The nanobody described here covered a patch of acylphosphatase from Methanothrix thermoacetophila where a helix lies beside a beta strand. Hydrophobic side chains lined the seam between the two, charged residues surrounded it, and the strand offered backbone groups for hydrogen bonding.

Target sequence: MTICVRVRVSGRVQGVGYRYYTTTHAKALGVKGWIRNLPGGGVEAVLEGERKSVGELLGLMKSGPSGAMVSGMEIAEVECKGHDDFKIIY

Starting nanobody: EVQLVESGGGLVQPGRSLTLSCAASGFTIDSVLMGWYRQAPGKQRELVAAIVFDVLNYADSVKGRFTISRDNAKNSIYLQMNSLRPEDTALYYCAKGRSNTIGSIDPAEYDYWGQGTQVTVSS

Co-folded model of the target and the binder:
């Protein structure tokens, strides 16, 4: 079953390889969508894929790379847009 | 009407285990932020564990000893408490999040609460 979520991540998550880390795992899990830095210092992503794969990616995003510190994650289910890759956007 | 009913508390010796249950009604828990809080006498409620989707958050004092889980078929969450210590003595509450923001420890992020179940660990 395909699900789509928007996630907003707070904490020390810019300048620490967070988007690259997330993109690498998304591609390995077959999750589509995008990720971007927010002007205020957080990260926003849309994740589209199998429920199990999206859940695994969300767990990896909560952990983050070794330089990151995630203080919170806001997760909302959204409409699927039919993404065909996972990319960093600006 | 949203209701949360905790059960499974009791008196146990240090080092033993307990499993707490929280049955939810009035909503489906599968995509909703759910949490366990505890309150010792004279203290404020403190976060123990929270879950939304497959994302988990634990208080540092319970990491490695406590496990939160969710059973969507029973519309329930659980708290497996291992290696209990006297400082774990508290009234344990189940809570439903106002939004799906995990990571916050602020009780104001939760809009419905159960009545609590008492856990007492005798030294």
């Amino acid at each position: 079953m395909t699900i789509c979520v928007r996630v907003r991540v707070s904490g020390r998550v810019q300048g620490v390889g967070y988007r690259y880390y997330t993109t690498t795992h998304a591609k390995a899990l077959g999750v589509k969508g995008w990720i971007r830095n927010l002007p205020g210092g957080g990260v926003e992503a849309v994740l589209e894929g199998e429920r199990k794969s999206v859940g695994e990616l969300l767990g990896l995003m909560k952990s983050g790379p070794s330089g990151a510190m995630v203080s919170g994650m806001e997760i909302a289910e959204v409409e699927c847009k039919g993404h065909d890759d996972f990319k960093i956007i600006y | 009407e949203v209701q949360l009913v905790e059960s499974g508390g009791g008196l146990v010796q240090p080092g033993r285990s307990l499993t707490l249950s929280c049955a939810a009604s009035g909503f489906t828990i599968d995509s909703v932020l759910m949490g366990w809080y505890r309150q010792a006498p004279g203290k404020q409620r403190e976060l123990v564990a929270a879950i939304v989707f497959d994302v988990l958050n634990y208080a540092d004092s319970v990491k490695g000893r406590f496990t939160i889980s969710r059973d969507n078929a029973k519309n329930s969450i659980y708290l497996q408490m291992n290696s209990l210590r006297p400082e774990d003595t508290a009234l344990y509450y189940c809570a439903k999040g106002r939004s799906n923001t995990i990571g916050s420890i602020d009780p104001a992020e939760y809009d419905y609460w159960g009545q609590g179940t008492q856990v007492t660990v005798s030294s």

Nothing here was measured; every structure and every effect on binding is a prediction. Residues are numbered sequentially along each chain, without an antibody numbering scheme.

At the start, the binder's CDR2 loop covered the seam. Its Phe53 rested on target Leu58 and Ile75, Asp54 on target Gly55, and Val55 on target Leu58, Lys62 and Met73. In CDR3, Asn100 and Ile102 formed backbone-to-backbone hydrogen bonds with target Ile75 and Met73, respectively. Target Arg51 bonded to the backbone of Asp30 in CDR1 and lay near the like charge of framework Arg70.

Each design was built from, and compared with, the best one so far, called the reference.

## Design 1: N100F and I102Y

Together, N100F and I102Y were expected to hurt binding. Both original CDR3 residues had held the target strand through their backbones, and with two aromatic rings in their place the binder could not be positioned reliably. Crowding is plausible, though neither mutation can be blamed alone.

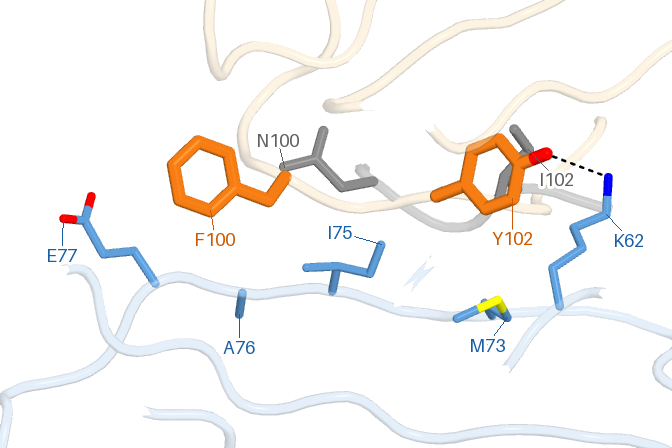
N100F and I102Y near target Lys62, Met73, Ile75 and Glu77, with old side chains in gray, new ones in orange and target residues in blue. Dashes in these pictures mark polar contacts in a single prediction; some don't hold up in repeat predictions, and the text doesn't count them.

## Design 2: D54L

D54L left predicted binding about the same and was not kept. Leucine lay against Gly55 of the target helix just as aspartate had, so the added hydrophobic surface found no new partner.

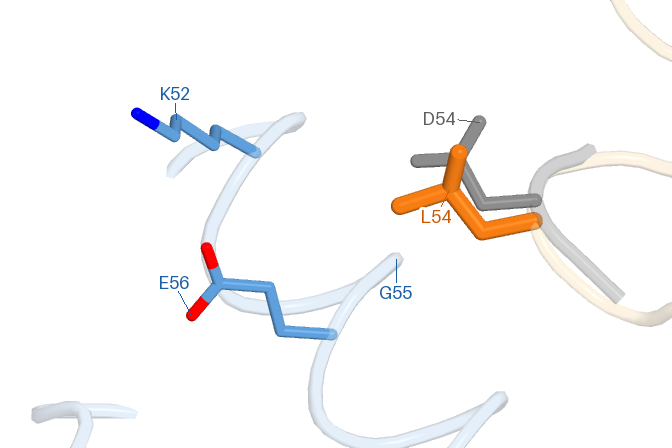
D54L beside target Lys52, Gly55 and Glu56.

## Design 3: V52F

V52F was computed to be unfavorable. Val52 in CDR2 had only grazed target Ile75, and the phenylalanine variant had no dependable binding geometry. A rigid ring may have been too much for the available space.

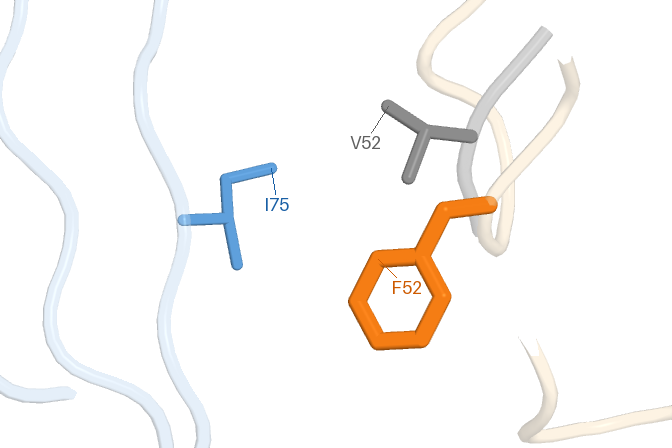
V52F next to target Ile75.

## Design 4: N57L and G103A

Predicted binding was weaker with N57L and G103A. Binder Asn57 had brushed target Lys62, while Gly103 had skimmed target Ser71 and Gly72. The new pose was uncertain, and such light contacts do not reveal which mutation mattered.

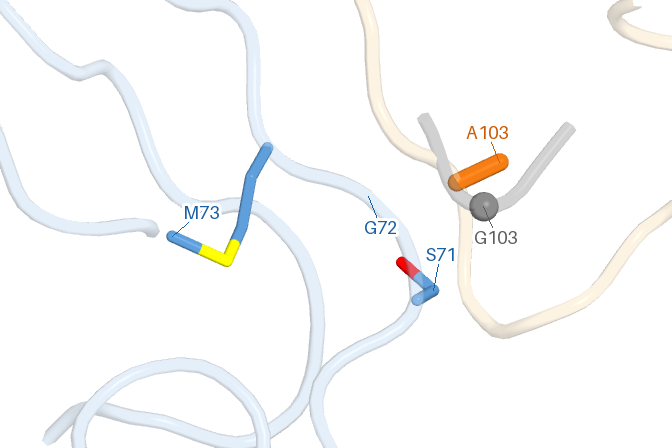
G103A near target Ser71, Gly72 and Met73.

## Design 5: T101N

T101N was computed to be neutral. Where the CDR3 threonine had hardly reached target Met73 and Glu74, asparagine hydrogen-bonded to the Met73 backbone and leaned on Glu74. Binder Asn100 also gained packing against target Ile75. The extra contacts brought no net benefit, and the reference stayed.

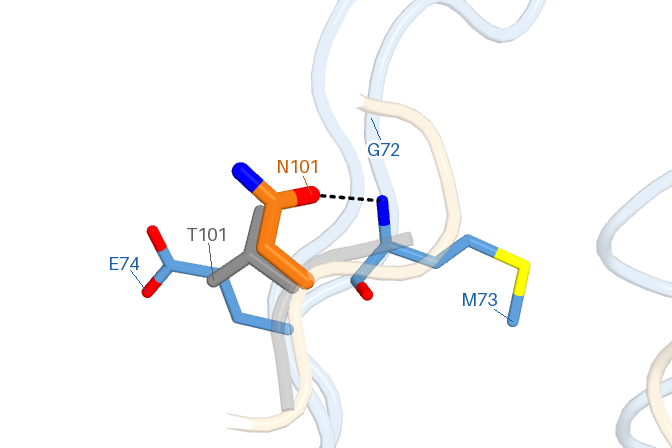
T101N alongside target Gly72, Met73 and Glu74.

## Design 6: T101G

At the same position, T101G was expected to hurt. Although threonine had made little contact with the target, removing its side chain left the binding mode unresolved. Glycine may have loosened the backbone between the two binder residues that paired with the target strand.

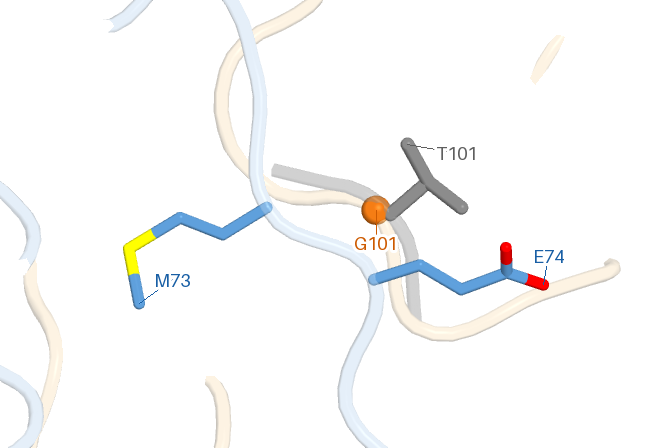
T101G beside target Met73 and Glu74.

## Design 7: F53R

F53R made predicted binding far weaker. The binder's phenylalanine had covered target Leu58 and Ile75, and no convincing pose emerged with arginine. A positive charge probably suited this greasy seam poorly, especially with target Arg51 nearby.

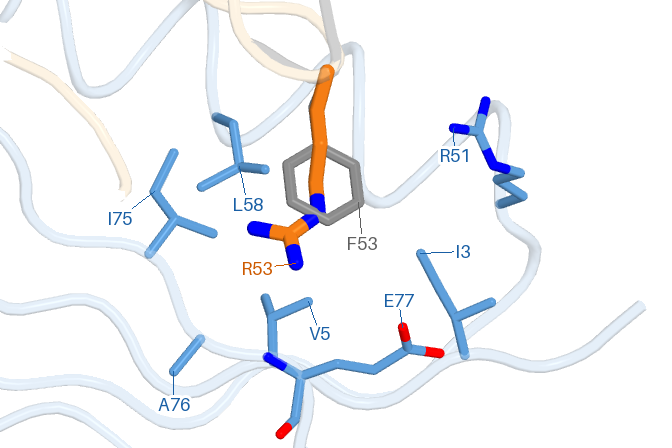
F53R laid onto the reference pose, among target Val5, Arg51, Leu58 and Ile75.

## Design 8: I102L

I102L was expected to make little difference and was set aside. Leucine preserved the backbone hydrogen bond with target Met73 and added a contact with target Lys62. Since the bond used the main chain, a similar side chain could presumably support it equally well.

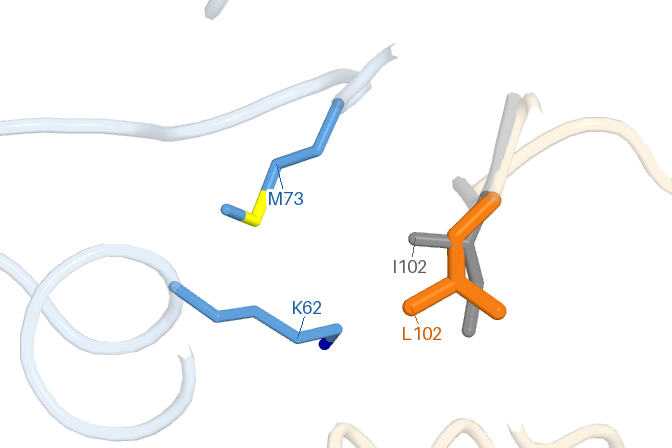
I102L with target Lys62 and Met73.

## Design 9: F53L and L56I

The pair F53L and L56I left predicted binding essentially unchanged, so the reference stood. Binder Leu53 still met target Leu58 but no longer packed against Ile75, while position 56 remained at the fringe of target Lys62. In this combination, a smaller hydrophobic residue appeared adequate for the seam.

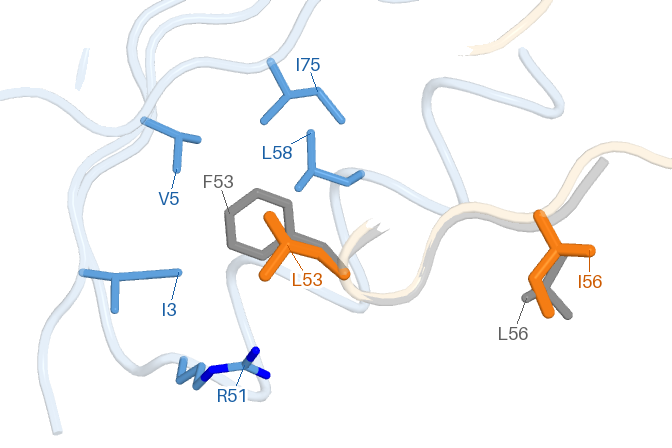
F53L and L56I, with target Val5, Arg51, Leu58 and Ile75.

## Design 10: G103L

G103L was computed to be unfavorable. The binder's glycine had lain lightly against target Ser71 and Gly72, and leucine left the docking in doubt. This result, consistent with design 4, suggests that the position had little room for a side chain or needed glycine's backbone freedom.

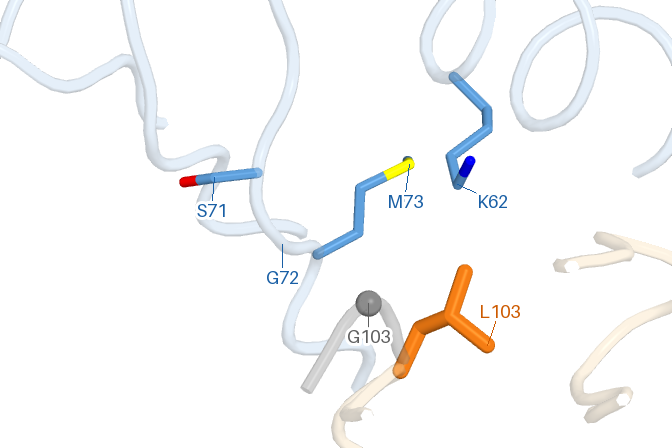
G103L laid onto the reference pose, near target Lys62, Ser71, Gly72 and Met73.

## Design 11: D54Y and N100L

Combining D54Y with N100L was computed to be neutral, and neither was retained. The binder shifted, and Tyr54 lay on target Gly59 instead of Gly55. Leu100 gave up the backbone pairing with target Ile75, packed against target Ile3 and Glu77, and hydrogen-bonded to Glu77 through its own backbone.

Elsewhere, the backbone of binder Ser31 bonded to target Arg51, and binder Thr101 engaged target Ala76 and the Glu77 backbone. The gains and losses apparently balanced.

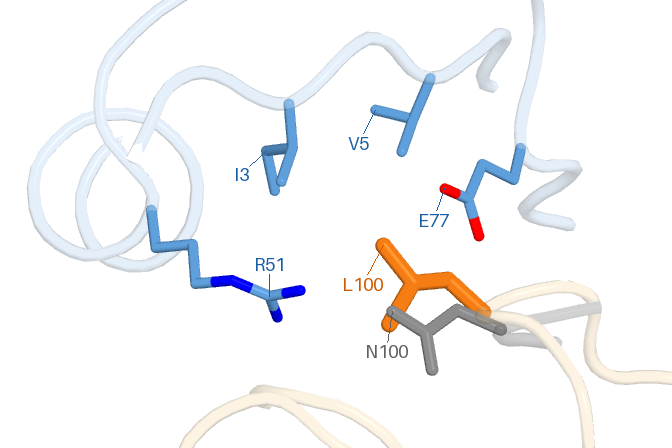
N100L with the old binder laid onto the new pose, near target Ile3, Val5, Arg51 and Glu77.

## Design 12: D54I and I102T

D54I with I102T was expected to hurt badly. The original residues had contacted target Gly55 and the Met73 backbone, respectively, but the variant could not be placed with any certainty. Isoleucine branches close to the backbone and may have fitted awkwardly against the helix, while threonine made position 102 smaller and more polar. Their effects could not be separated.

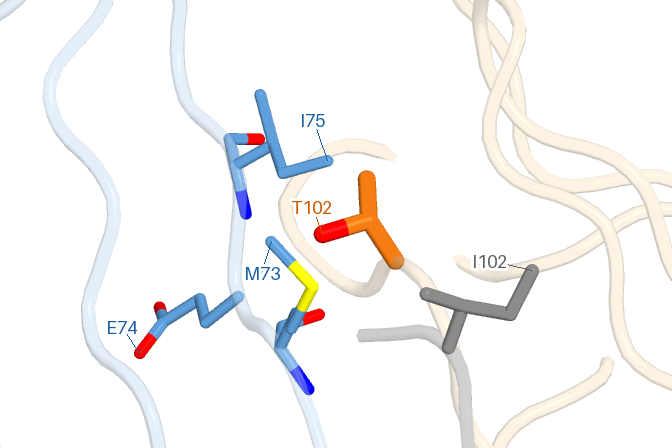
I102T laid onto the reference pose, beside target Met73, Glu74 and Ile75.

## Design 13: F53Y

Predicted binding was stronger with F53Y, and this design became the reference. Tyrosine kept the ring's contacts with target Leu58 and Ile75 and, in this model, also reached Arg51. In CDR3, Asn100 gained packing against target Ile75, and Ile102 against target Met73. Tyrosine may have suited the site because it could cover the hydrophobic seam while presenting a hydroxyl to the polar rim.

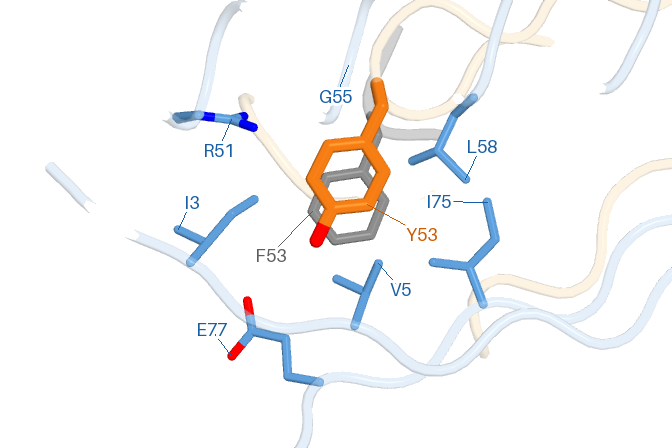
F53Y among target Val5, Arg51, Gly55, Leu58 and Ile75.

## Design 14: I105E

I105E was computed to be favorable and joined F53Y in the reference. Neither isoleucine nor glutamate at this CDR3 position touched the target consistently, so the contacts do not explain the gain.

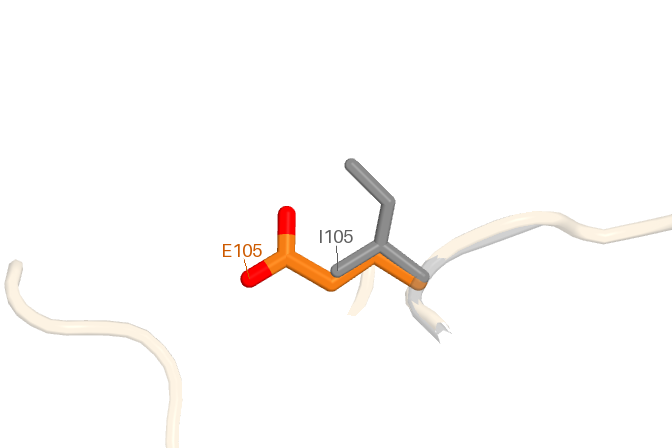
I105E, with no target residue close enough to be drawn.

## Design 15: D54T

With D54T, predicted binding was far weaker. Threonine stayed against target Gly55 and even added a hydrogen bond to its backbone, but neighboring binder Val55 lost its contact with target Met73. Like the isoleucine in design 12, threonine is beta-branched, whereas the tolerated leucine and tyrosine are not. That shape may have disturbed how CDR2 sat on the helix.

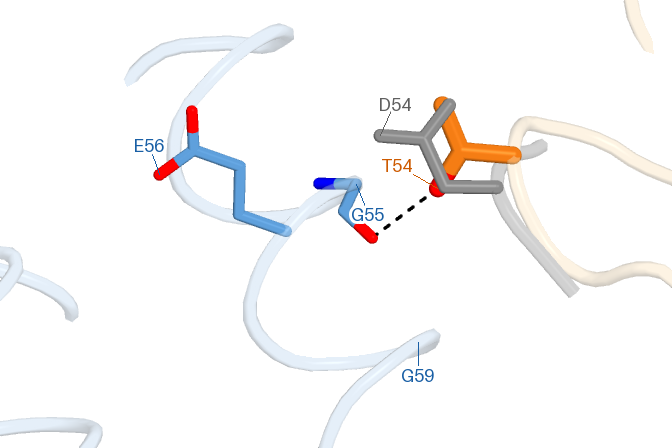
D54T against target Gly55, Glu56 and Gly59.

## Design 16: Y53E and N100Y

Y53E and N100Y together were computed to be strongly unfavorable. Binder Tyr53 had covered target Leu58 and Ile75, and Asn100 had both bonded to and packed against Ile75. No trustworthy pose remained. A charge on the hydrophobic seam is a likely cause, as with F53R, though the ring at position 100 may have contributed.

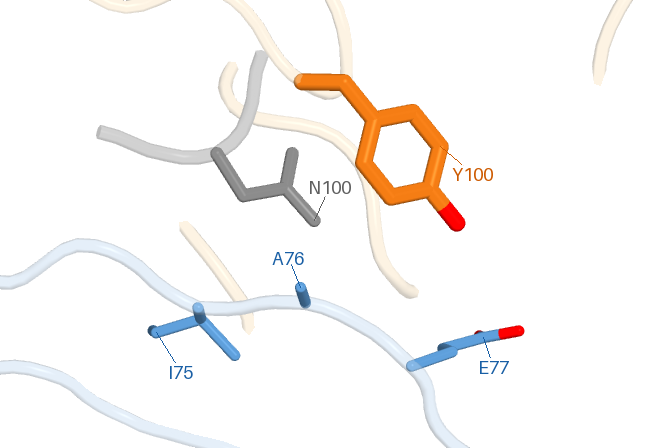
N100Y laid onto the reference pose, near target Ile75, Ala76 and Glu77.

## Design 17: V32T and V52L

V32T and V52L were expected to help, and both entered the reference. Leu52 packed against target Ile75, which valine had scarcely reached, while position 32 in CDR1 had no lasting target contact before or after. Binder Tyr53 gained a contact with target Val5, Asp54 formed a salt bridge with target Arg51, and Thr101 settled against target Glu74. Binder Asn100 lost its packing on Ile75.

Leucine plausibly supplied reach without the bulk of phenylalanine, but neither mutation was tested alone, so the credit belongs to the pair.

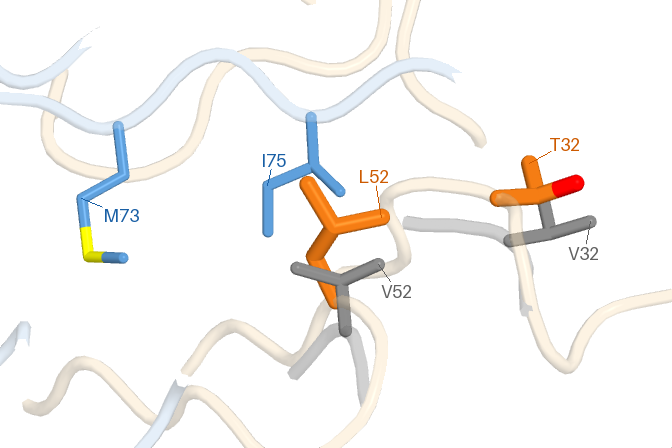
V52L and V32T, with target Met73 and Ile75.

## Design 18: T101S

T101S had no appreciable effect on predicted binding and was not adopted. Serine rested on target Glu74 as threonine had, suggesting that the methyl group was dispensable.

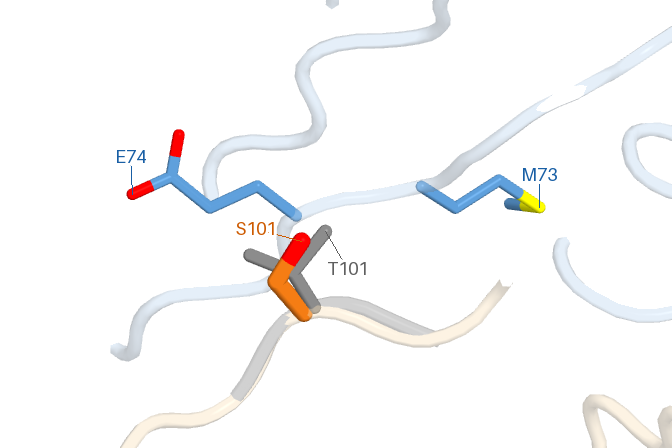
T101S beside target Met73 and Glu74.

## The final design

The best overall was design 17, carrying V32T, V52L, F53Y and I105E. Its predicted binding was far stronger than that of the starting nanobody, and its interface was modelled with confidence.

Final sequence: EVQLVESGGGLVQPGRSLTLSCAASGFTIDSTLMGWYRQAPGKQRELVAAILYDVLNYADSVKGRFTISRDNAKNSIYLQMNSLRPEDTALYYCAKGRSNTIGSEDPAEYDYWGQGTQVTVSS

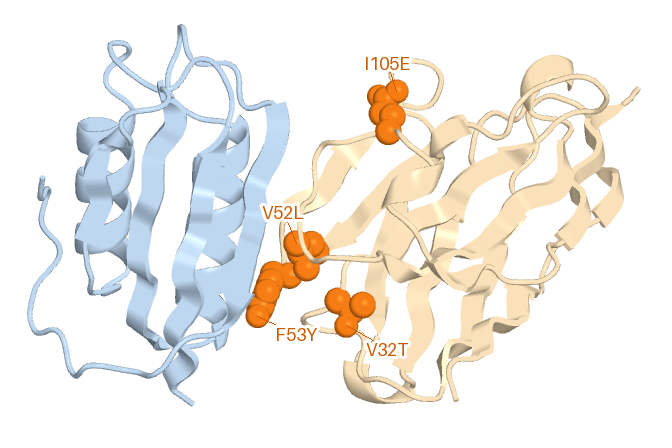
The final complex, with the target in pale blue, the binder in pale orange and side chains that differ from the start as orange spheres.

## What this target wants from a binder

The predictions favored hydrophobic cover over target Leu58, Met73 and Ile75, supplied by binder Leu52, Tyr53 and Val55. Tyrosine did best at position 53, and leucine at 52 was favorable together with Thr32. At the rim, binder Asp30 and Asp54 both ended in salt bridges with target Arg51, although leucine had been tolerated at 54 earlier. Binder Glu105 was also favored, for no reason visible at the interface.

Along the target strand, the preferred designs kept backbone hydrogen bonds from binder positions 100 and 102 to target Ile75 and Met73. That arrangement went with asparagine at 100, a small polar residue at 101, isoleucine or leucine at 102, and glycine at 103.

The predictions argued against a charge at binder position 53, phenylalanine at 52, beta-branching at 54, glycine at 101, leucine at 103, and aromatic rings at 100 and 102 together. An added hydrogen bond was not enough by itself: the favored binder kept the hydrophobic seam covered and the strand paired.